The target was an ACP phosphodiesterase from Bacillota. Its binding site combined a helix and adjoining loop with a neighbouring patch of strands and loops.

Target sequence: MTVLFINTCVRKQSRTHQLAQYFLEKWNDPDVIEINPENENIRSLDAQTLHIRDHALYENDLDHPVLKYARQFAEADTIVIAAPYWDLSFPAALKVYLERVNAVGVTFYYDESGYPHGLCKAKRLVYIATAGGPLISDVYGYGYVRQLCKTFYEIPETVHFIAENLDMPDTDVEKSLADVRTEMDEWMKQTR

Starting binder, a 64-residue minibinder: GKYSPELKARLIEAAELNNKKSLLMNAQDARDAQGDPAGLKEVAESYQRKKANFEKRIAEIRAN

Predicted starting complex, target first:
Amino acid sequence: MTVLFINTCVRKQSRTHQLAQYFLEKWNDPDVIEINPENENIRSLDAQTLHIRDHALYENDLDHPVLKYARQFAEADTIVIAAPYWDLSFPAALKVYLERVNAVGVTFYYDESGYPHGLCKAKRLVYIATAGGPLISDVYGYGYVRQLCKTFYEIPETVHFIAENLDMPDTDVEKSLADVRTEMDEWMKQTR
Amino acid sequence: GKYSPELKARLIEAAELNNKKSLLMNAQDARDAQGDPAGLKEVAESYQRKKANFEKRIAEIRAN
Repeated sequence: MTVLFINTCVRKQSRTHQLAQYFLEKWNDPDVIEINPENENIRSLDAQTLHIRDHALYENDLDHPVLKYARQFAEADTIVIAAPYWDLSFPAALKVYLERVNAVGVTFYYDESGYPHGLCKAKRLVYIATAGGPLISDVYGYGYVRQLCKTFYEIPETVHFIAENLDMPDTDVEKSLADVRTEMDEWMKQTR
Repeated sequence: GKYSPELKARLIEAAELNNKKSLLMNAQDARDAQGDPAGLKEVAESYQRKKANFEKRIAEIRAN
């Protein structure tokens, strides 16, 4: 069982990263692949990269390096995303990574009628976030990823773990994080 | 790892549809290369790569 951990946390003291580490330790699968898109030098998809990818697909060459992240994503059994809640959404590094993952013929395909179908093995995606203020809406971060799973990847279960209000003056931060860890524990009991 | 029967079927369908599209485009490239011996050679070599890659992909899917 392979866990793909997509870590978009910038700081080592990130509370999002701490929650993700707790999840990974409790989930306790031995095969964890960690990707930090910034450390991988994954950049915005440009015209040259699109051409290279299209040509690889034209050659039926799914082993081409340009498809590396898409293949890795499609082969994972569990996907874990650590993405702090920034400006209603996730950090830009996640979007850049997802542009490499969203490869027709690798993570999803269109049938002859034009309907998308998933090619991913994963049964679940876990989205872990923290927010300094209230969670105004989960549509533009977690909801975007959830919709990719429903529309393209066909990953049947997605879950959102978030601790909000962590920078508000009256918030007991340690209790908030502990409550999320308890939610993770209960979800794992039902899922495993 | 191992694929479920349903996932394996989708992987095969996806590979077959991509190969069909690739072969249609290869035929168009051959027509476009008429009068160009180097271009026709490249198209023929590309055809052989497409075929080998497709067969390898199908075998990998079936083996998992």

The binder's first helix ran from target Leu119 and Tyr109 to Tyr58, while its second lay along target Glu59 to Asp63. All structures and effects described here were computed by modelling, and none was measured.

## Candidate 1: Ala14→Glu

Binder Ala14, in the first helix, rested against target Tyr109 and Leu119. When glutamate replaced it, predicted affinity fell sharply. The binder could no longer be placed reliably, perhaps because a larger, charged group fitted poorly against this hydrophobic patch.

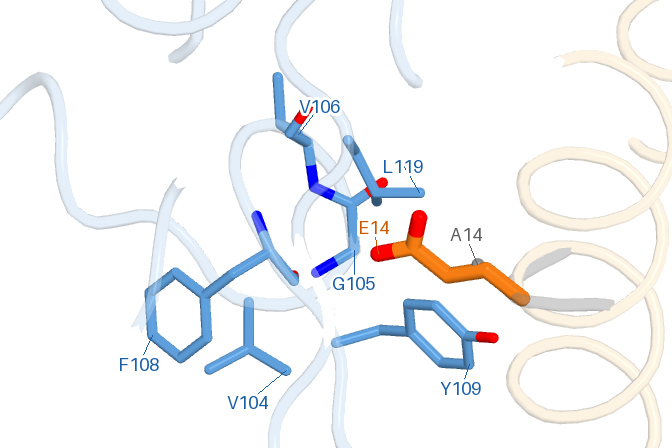
Ala14→Glu overlaid on the baseline pose, with the old side chain gray, the new one orange, and target residues including Tyr109 and Leu119 blue. Throughout, dashed lines are the polar contacts of just the one model drawn; the text follows the consensus of the predictions, so the two can differ.

## Candidate 2: Ser46→Lys, Lys50→Leu

In the binder's second helix, Ser46 hydrogen-bonded to target Glu59, while Lys50 formed a salt bridge with it and hydrogen bonds with target Tyr58 and Asn60. The variant showed reduced predicted binding. Lys46 only grazed target Glu59, and Leu50 retained just the packing there. Binder Asn18 and Asn19 also lost their bonds to target Asn60, suggesting a disturbance across both helices.

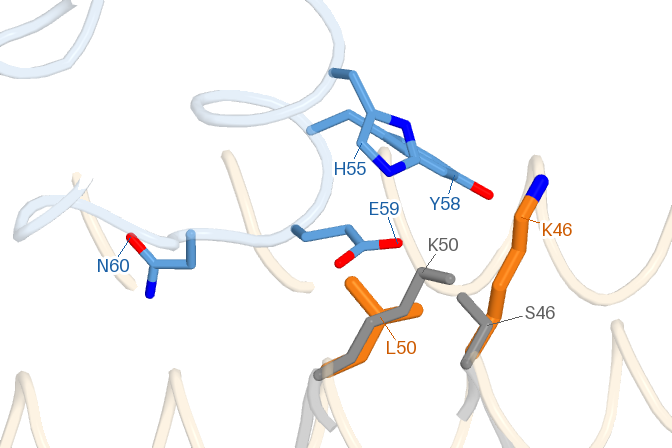
Ser46→Lys and Lys50→Leu beside target Tyr58, Glu59 and Asn60.

## Candidate 3: Arg10→Leu, Glu13→Gln

Both first-helix residues leaned on target Tyr109, and Arg10 hydrogen-bonded to the backbone of target Gly118. Note on this pair: modelled binding went down steeply. No dependable pose emerged. Leucine cannot supply arginine's hydrogen bond, a plausible cause, although the two changes were not separated.

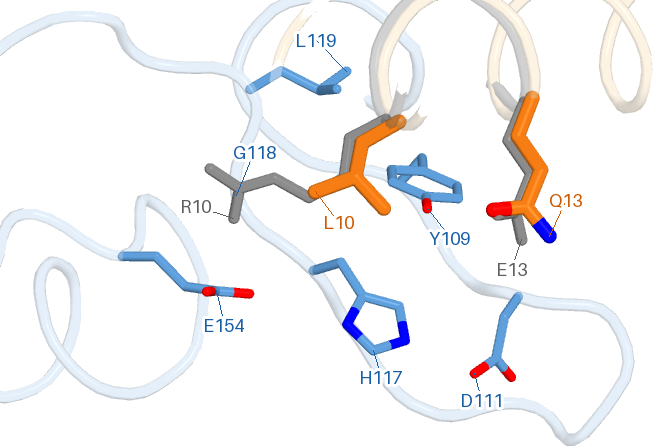
Arg10→Leu and Glu13→Gln overlaid on the baseline pose near target Tyr109 and Gly118.

## Candidate 4: Lys2→Gly

Lys2, in the binder's opening loop, only brushed target Lys121. Glycine probably left the binder holding about as tightly, according to the prediction. The backbone of binder Gly1 gained a hydrogen bond to target Lys121 without evident benefit, and the starting design remained the baseline.

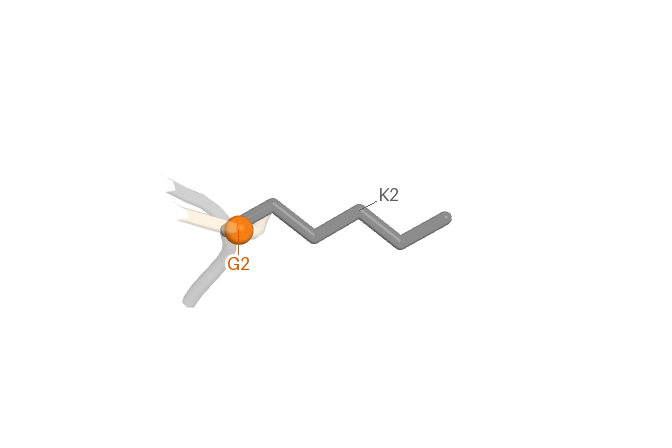
Lys2→Gly, with no target residue near enough to draw.

## Candidate 5: Arg10→Leu, Phe54→Glu

Binder Arg10 contacted target Tyr109 and Gly118, and Phe54, in the second helix, lay against target Asn60. When both were replaced, computed affinity dropped heavily. The binder's placement was uncertain. Arg10→Leu, shared with candidate 3, came under suspicion, but exchanging an aromatic ring for a charge could also have hurt.

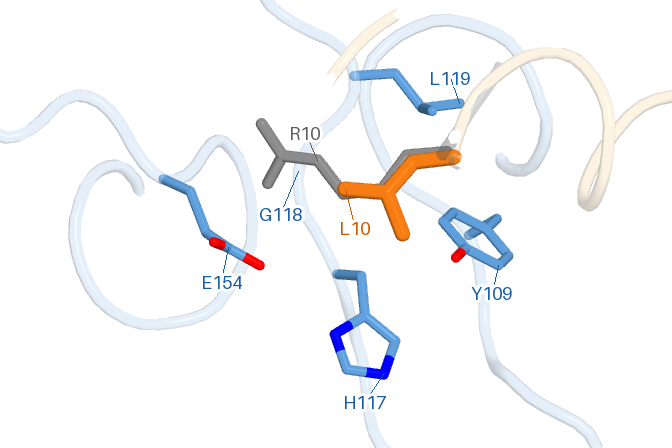
Arg10→Leu superimposed on the baseline pose by target Tyr109, Gly118 and Glu154.

## Candidate 6: Leu17→Gln, Asn18→Lys

Midway along the first helix, Leu17 covered target Tyr109, Asp111 and Glu112, while Asn18 hydrogen-bonded to target Asn60 and the Leu57 backbone. This variant showed greatly reduced binding in the model. Gln17 reached only target Asp111, and Lys18 only target Leu57. The salt bridge from binder Lys20 to target Glu112 disappeared, as did the bond from binder Asn19 to target Asn60. Lost packing and polar contacts may both have mattered.

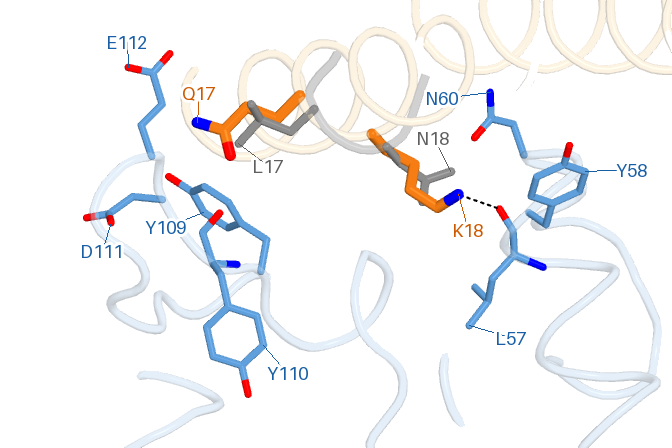
Leu17→Gln and Asn18→Lys among target Leu57, Asn60, Tyr109 and Asp111.

## Candidate 7: Lys2→Gly, Asn26→Leu

Binder Lys2 scarcely reached target Lys121, and Asn26, in the first helix, skimmed target Tyr58. Note on these changes: predicted binding went up, and both entered the baseline. The new residues stayed just as peripheral, so contacts did not explain the gain. Since Lys2→Gly alone had been neutral, Leu26 seemed the likelier contributor, possibly because leucine favors a helix more than asparagine does.

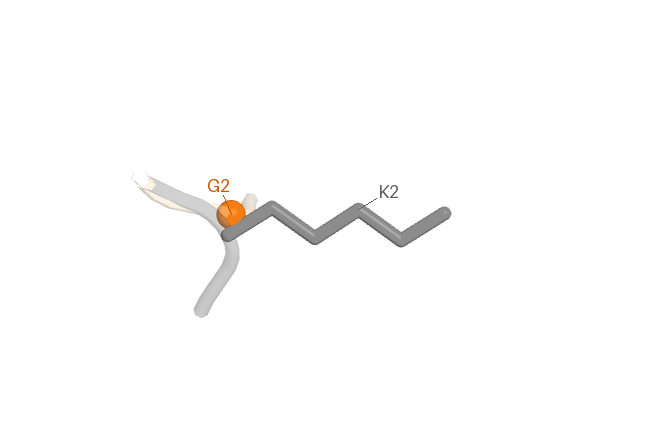
Lys2→Gly, with no target residue within drawing range.

## Candidate 8: Glu13→Trp, Ala14→Phe

Binder Glu13 now hydrogen-bonded to target Tyr109, and Ala14 sat against target Tyr109 and Leu119. By the prediction, the two aromatic replacements probably left the binder holding far less tightly. Trp13 touched target Tyr109 without the bond, while Phe14 traded target Leu119 for Val104 and Gly105. Binder Leu17 lost its packing, suggesting that the added bulk displaced the helix.

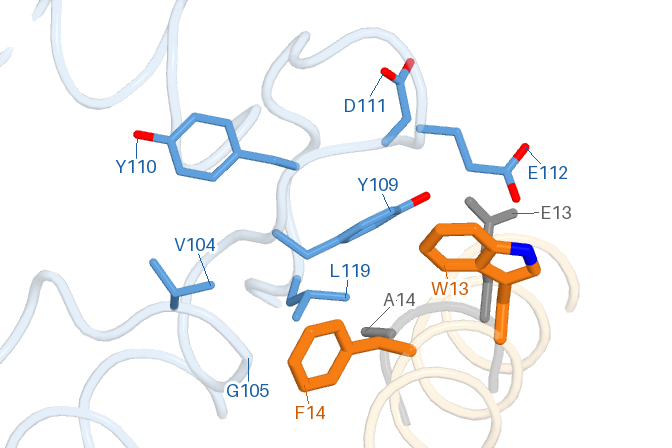
Glu13→Trp and Ala14→Phe with target Val104, Gly105, Tyr109 and Leu119.

## Candidate 9: Arg10→Tyr

In this baseline, binder Arg10 formed a salt bridge with target Glu154 besides contacting target Tyr109 and Gly118. When tyrosine was put in, expected affinity fell steeply. The model found no convincing pose. This single change implicated arginine directly, probably for its flexible reach and charged, hydrogen-donating tip.

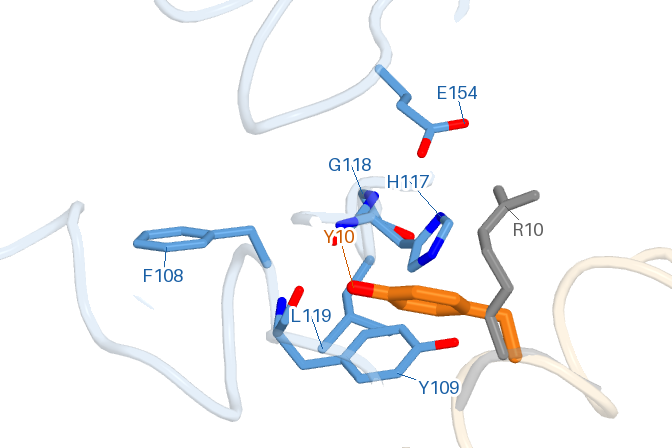
Arg10→Tyr overlaid on the baseline pose beside target Tyr109, Gly118 and Glu154.

## Candidate 10: Glu13→Leu, Asn53→Ile

Binder Glu13 hydrogen-bonded to target Tyr109, and Asn53, in the second helix, to the backbone of target Glu59. The variant showed much weaker computed binding. Leu13 and Ile53 still touched target Tyr109 and Asn60 respectively, but neither side chain could hydrogen-bond. Binder Asn18 and Asn19 also lost their bonds to target Asn60, so packing apparently could not replace the polar contacts.

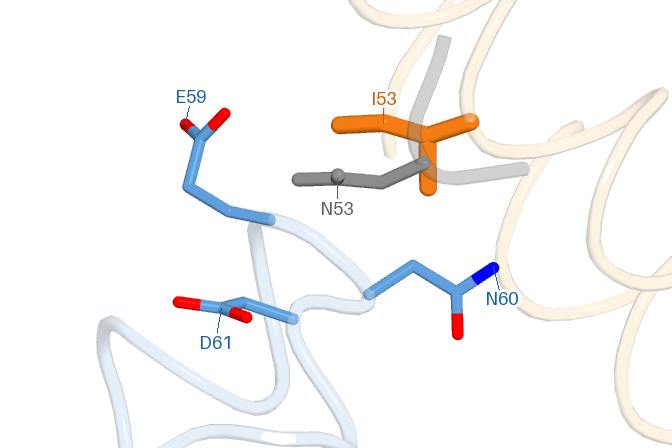
Asn53→Ile next to target Glu59, Asn60 and Asp61.

## Candidate 11: Glu13→Met, Leu26→Val

Binder Glu13 both packed and hydrogen-bonded at target Tyr109, while Leu26 lay at the fringe of target Tyr58. Note on this combination: modelled binding went down. Met13 kept only the packing, and Val26 remained marginal. The missing bond or valine's weaker preference for helices could have been responsible.

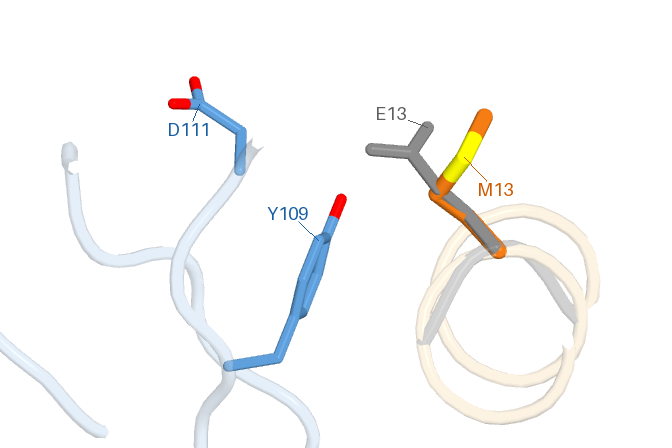
Glu13→Met near target Tyr109 and Asp111.

## Candidate 12: Lys50→Ile

Binder Lys50 lay across target Tyr58 and Glu59, with a hydrogen bond to the former and a salt bridge to the latter. Isoleucine probably left the binder holding more tightly, the model indicated, and it joined the baseline. Ile50 gave up those polar links but kept both packing contacts and its backbone bond to target Asn60. Binder Arg49 added packing against target Glu59.

Nonpolar fit seemed more useful here than charge. Leucine had preserved less in candidate 2, perhaps because of its shape or the accompanying Lys46.

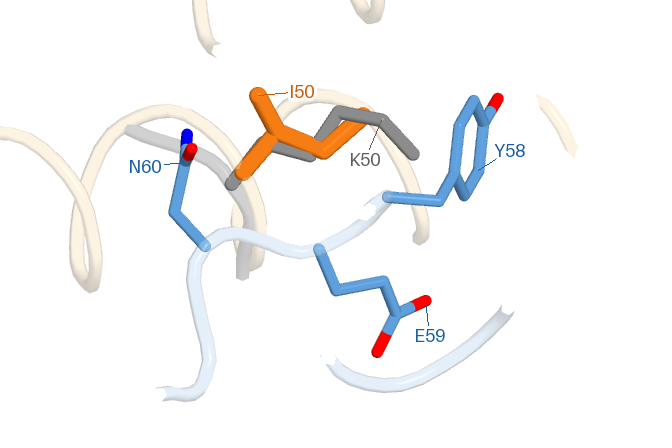
Lys50→Ile alongside target Tyr58, Glu59 and Asn60.

## Candidate 13: Ala14→Ile, Arg49→Ser

Binder Ala14 nestled against target Tyr109 and Leu119, and Arg49, in the second helix, formed a salt bridge with target Glu59. When both changes went in, predicted affinity fell sharply. Ile14 kept alanine's partners, but binder Glu13 and Leu17 came away from target Tyr109, and Ser49 hardly reached target Glu59. Crowding and the lost salt bridge were both plausible causes.

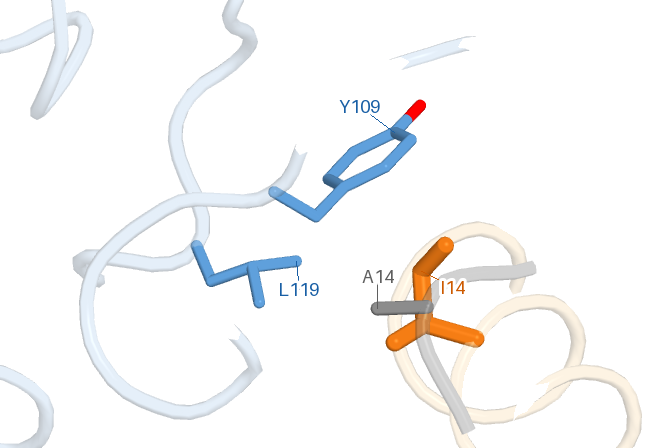
Ala14→Ile with target Tyr109 and Leu119.

## Candidate 14: Asn19→Leu, Ser22→Glu

From the first helix, Asn19 hydrogen-bonded to target Asn60, and Ser22 to the backbone of target Tyr58. The variant showed far poorer modelled binding. Leu19 found no lasting partner. Glu22 bonded to the backbones of target Glu59 and Asn60, but binder Asn18 and Ile50 lost their bonds to the latter. The new bonds apparently did not compensate for the disrupted network.

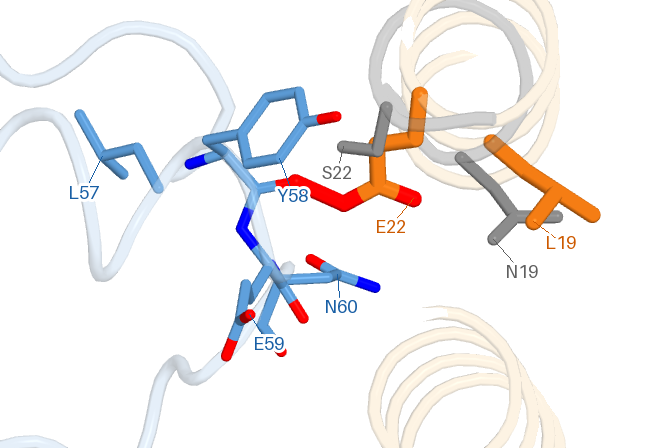
Asn19→Leu and Ser22→Glu along target Leu57 to Asn60.

## Candidate 15: Asn53→Val

Binder Asn53 bonded to the backbone of target Glu59 and rested on target Asn60. Note on Asn53→Val: computed binding went down by a wide margin. Valine preserved the packing without the bond, and binder Lys56 lost its salt bridge to target Asp63. As with candidate 10, the result suggested that this loop needed a hydrogen-bonding partner.

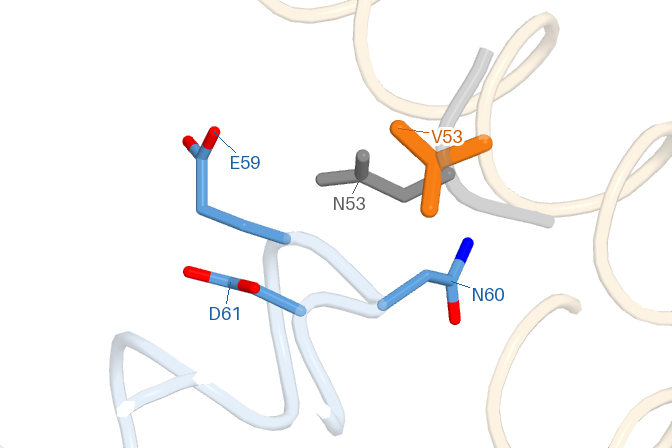
Asn53→Val beside target Glu59, Asn60 and Asp61.

## Candidate 16: Leu7→Trp, Leu11→Phe, Asp29→Asn, Arg49→Phe

Both first-helix leucines touched target Leu119, with Leu7 also reaching target Lys121. Binder Asp29 grazed target Tyr58, and Arg49 paired with target Glu59. Together, the changes probably left the binder much more loosely bound, as modelled. Trp7 and Phe11 still met target Leu119, and Asn29 bonded to target Tyr58. However, Phe49 lacked the salt bridge, and binder Tyr3 lost target Glu75. Bulk near the helix's start or the missing charge may have outweighed the gains.

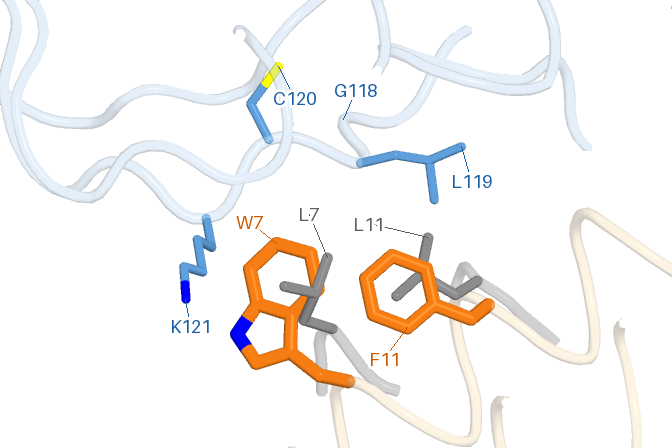
Leu7→Trp and Leu11→Phe near target Leu119 and Lys121.

## Candidate 17: Tyr3→Ile, Ala14→Leu

Tyr3, in the binder's opening loop, hydrogen-bonded to target Glu75 and lay against target Lys121, while Ala14 faced target Tyr109 and Leu119. When both were exchanged, expected affinity dropped steeply. No reliable arrangement was found. Leu14 fitted the pattern of poorly tolerated larger residues there, although losing tyrosine may have contributed.

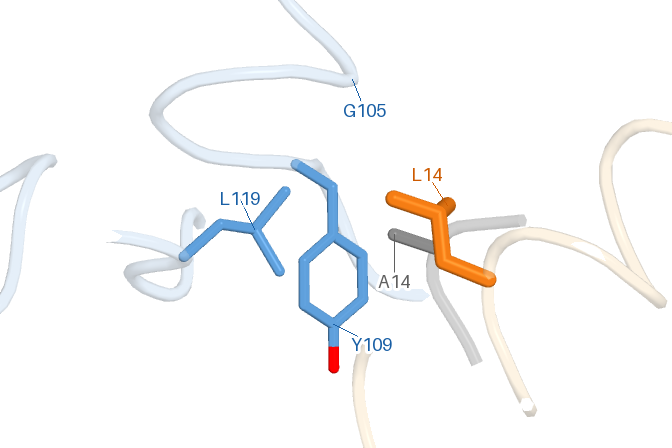
Ala14→Leu with target Gly105, Tyr109 and Leu119.

## Candidate 18: Asn18→Gln, Leu24→Arg, Ser46→Thr, Lys56→Tyr

In the first helix, Asn18 bonded to target Leu57 and Asn60, and Leu24 had no consistent target contact. In the second, Ser46 brushed target Glu59, and Lys56 paired with target Asp63. The variant showed improved predicted binding, and all four changes were kept.

Gln18 exchanged its hydrogen bonds for packing against target Leu57, and Thr46 met target Tyr58. Arg24 found no steady partner, Tyr56 only skimmed target Asp63, and binder Glu60 gained a salt bridge to target Arg71. That bridge and the added packing may have helped, but no single change could be credited.

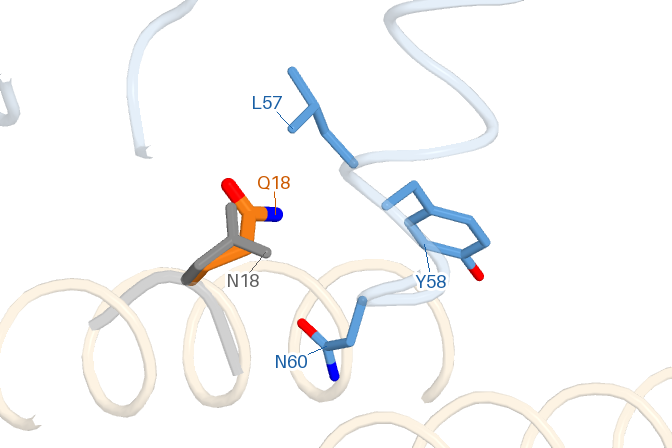
Asn18→Gln beside target Leu57, Tyr58 and Asn60.

## The resulting design

Candidate 18 was the best overall, with a confidently modelled interface and far better predicted binding than the start. It carried Lys2→Gly, Asn18→Gln, Leu24→Arg, Asn26→Leu, Ser46→Thr, Lys50→Ile and Lys56→Tyr.

Final sequence: GGYSPELKARLIEAAELQNKKSLRMLAQDARDAQGDPAGLKEVAETYQRIKANFEYRIAEIRAN

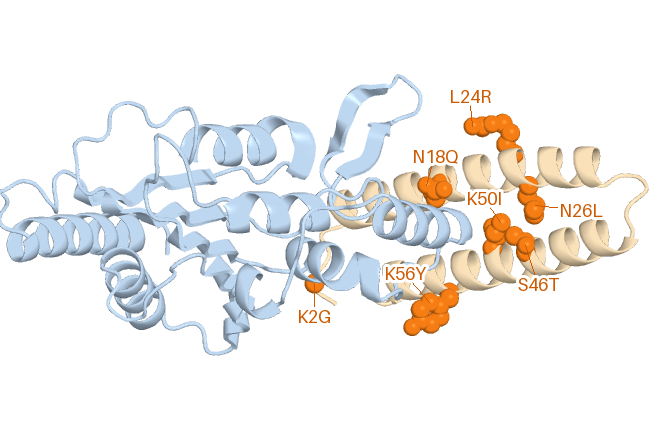
The whole final complex, with the target pale blue, the binder pale orange, and side chains differing from the start as orange spheres.

Against target Tyr109 and Leu119, the predictions favored a small residue at binder position 14, surrounded by leucines at 7, 11 and 17. They also favored retaining binder Arg10 for the backbone of target Gly118 and binder Glu13 for target Tyr109. Of these, only Arg10 and Ala14 were tested alone. At the edges, binder Tyr3 and Lys20 engaged target Glu75 and Glu112.

Along target Leu57 to Asn60, the predictions favored isoleucine packing at binder position 50 and a hydrogen-bonding asparagine at 53. Combined changes gave less direct support to polar Asn19 and Ser22, positively charged Arg49, packing from Gln18 and Thr46, and peripheral Leu26 on the binder. The predictions argued against enlarging Ala14, replacing Arg10, or trading the hydrogen-bonding side chains at binder positions 13, 19 and 53 for hydrophobic ones.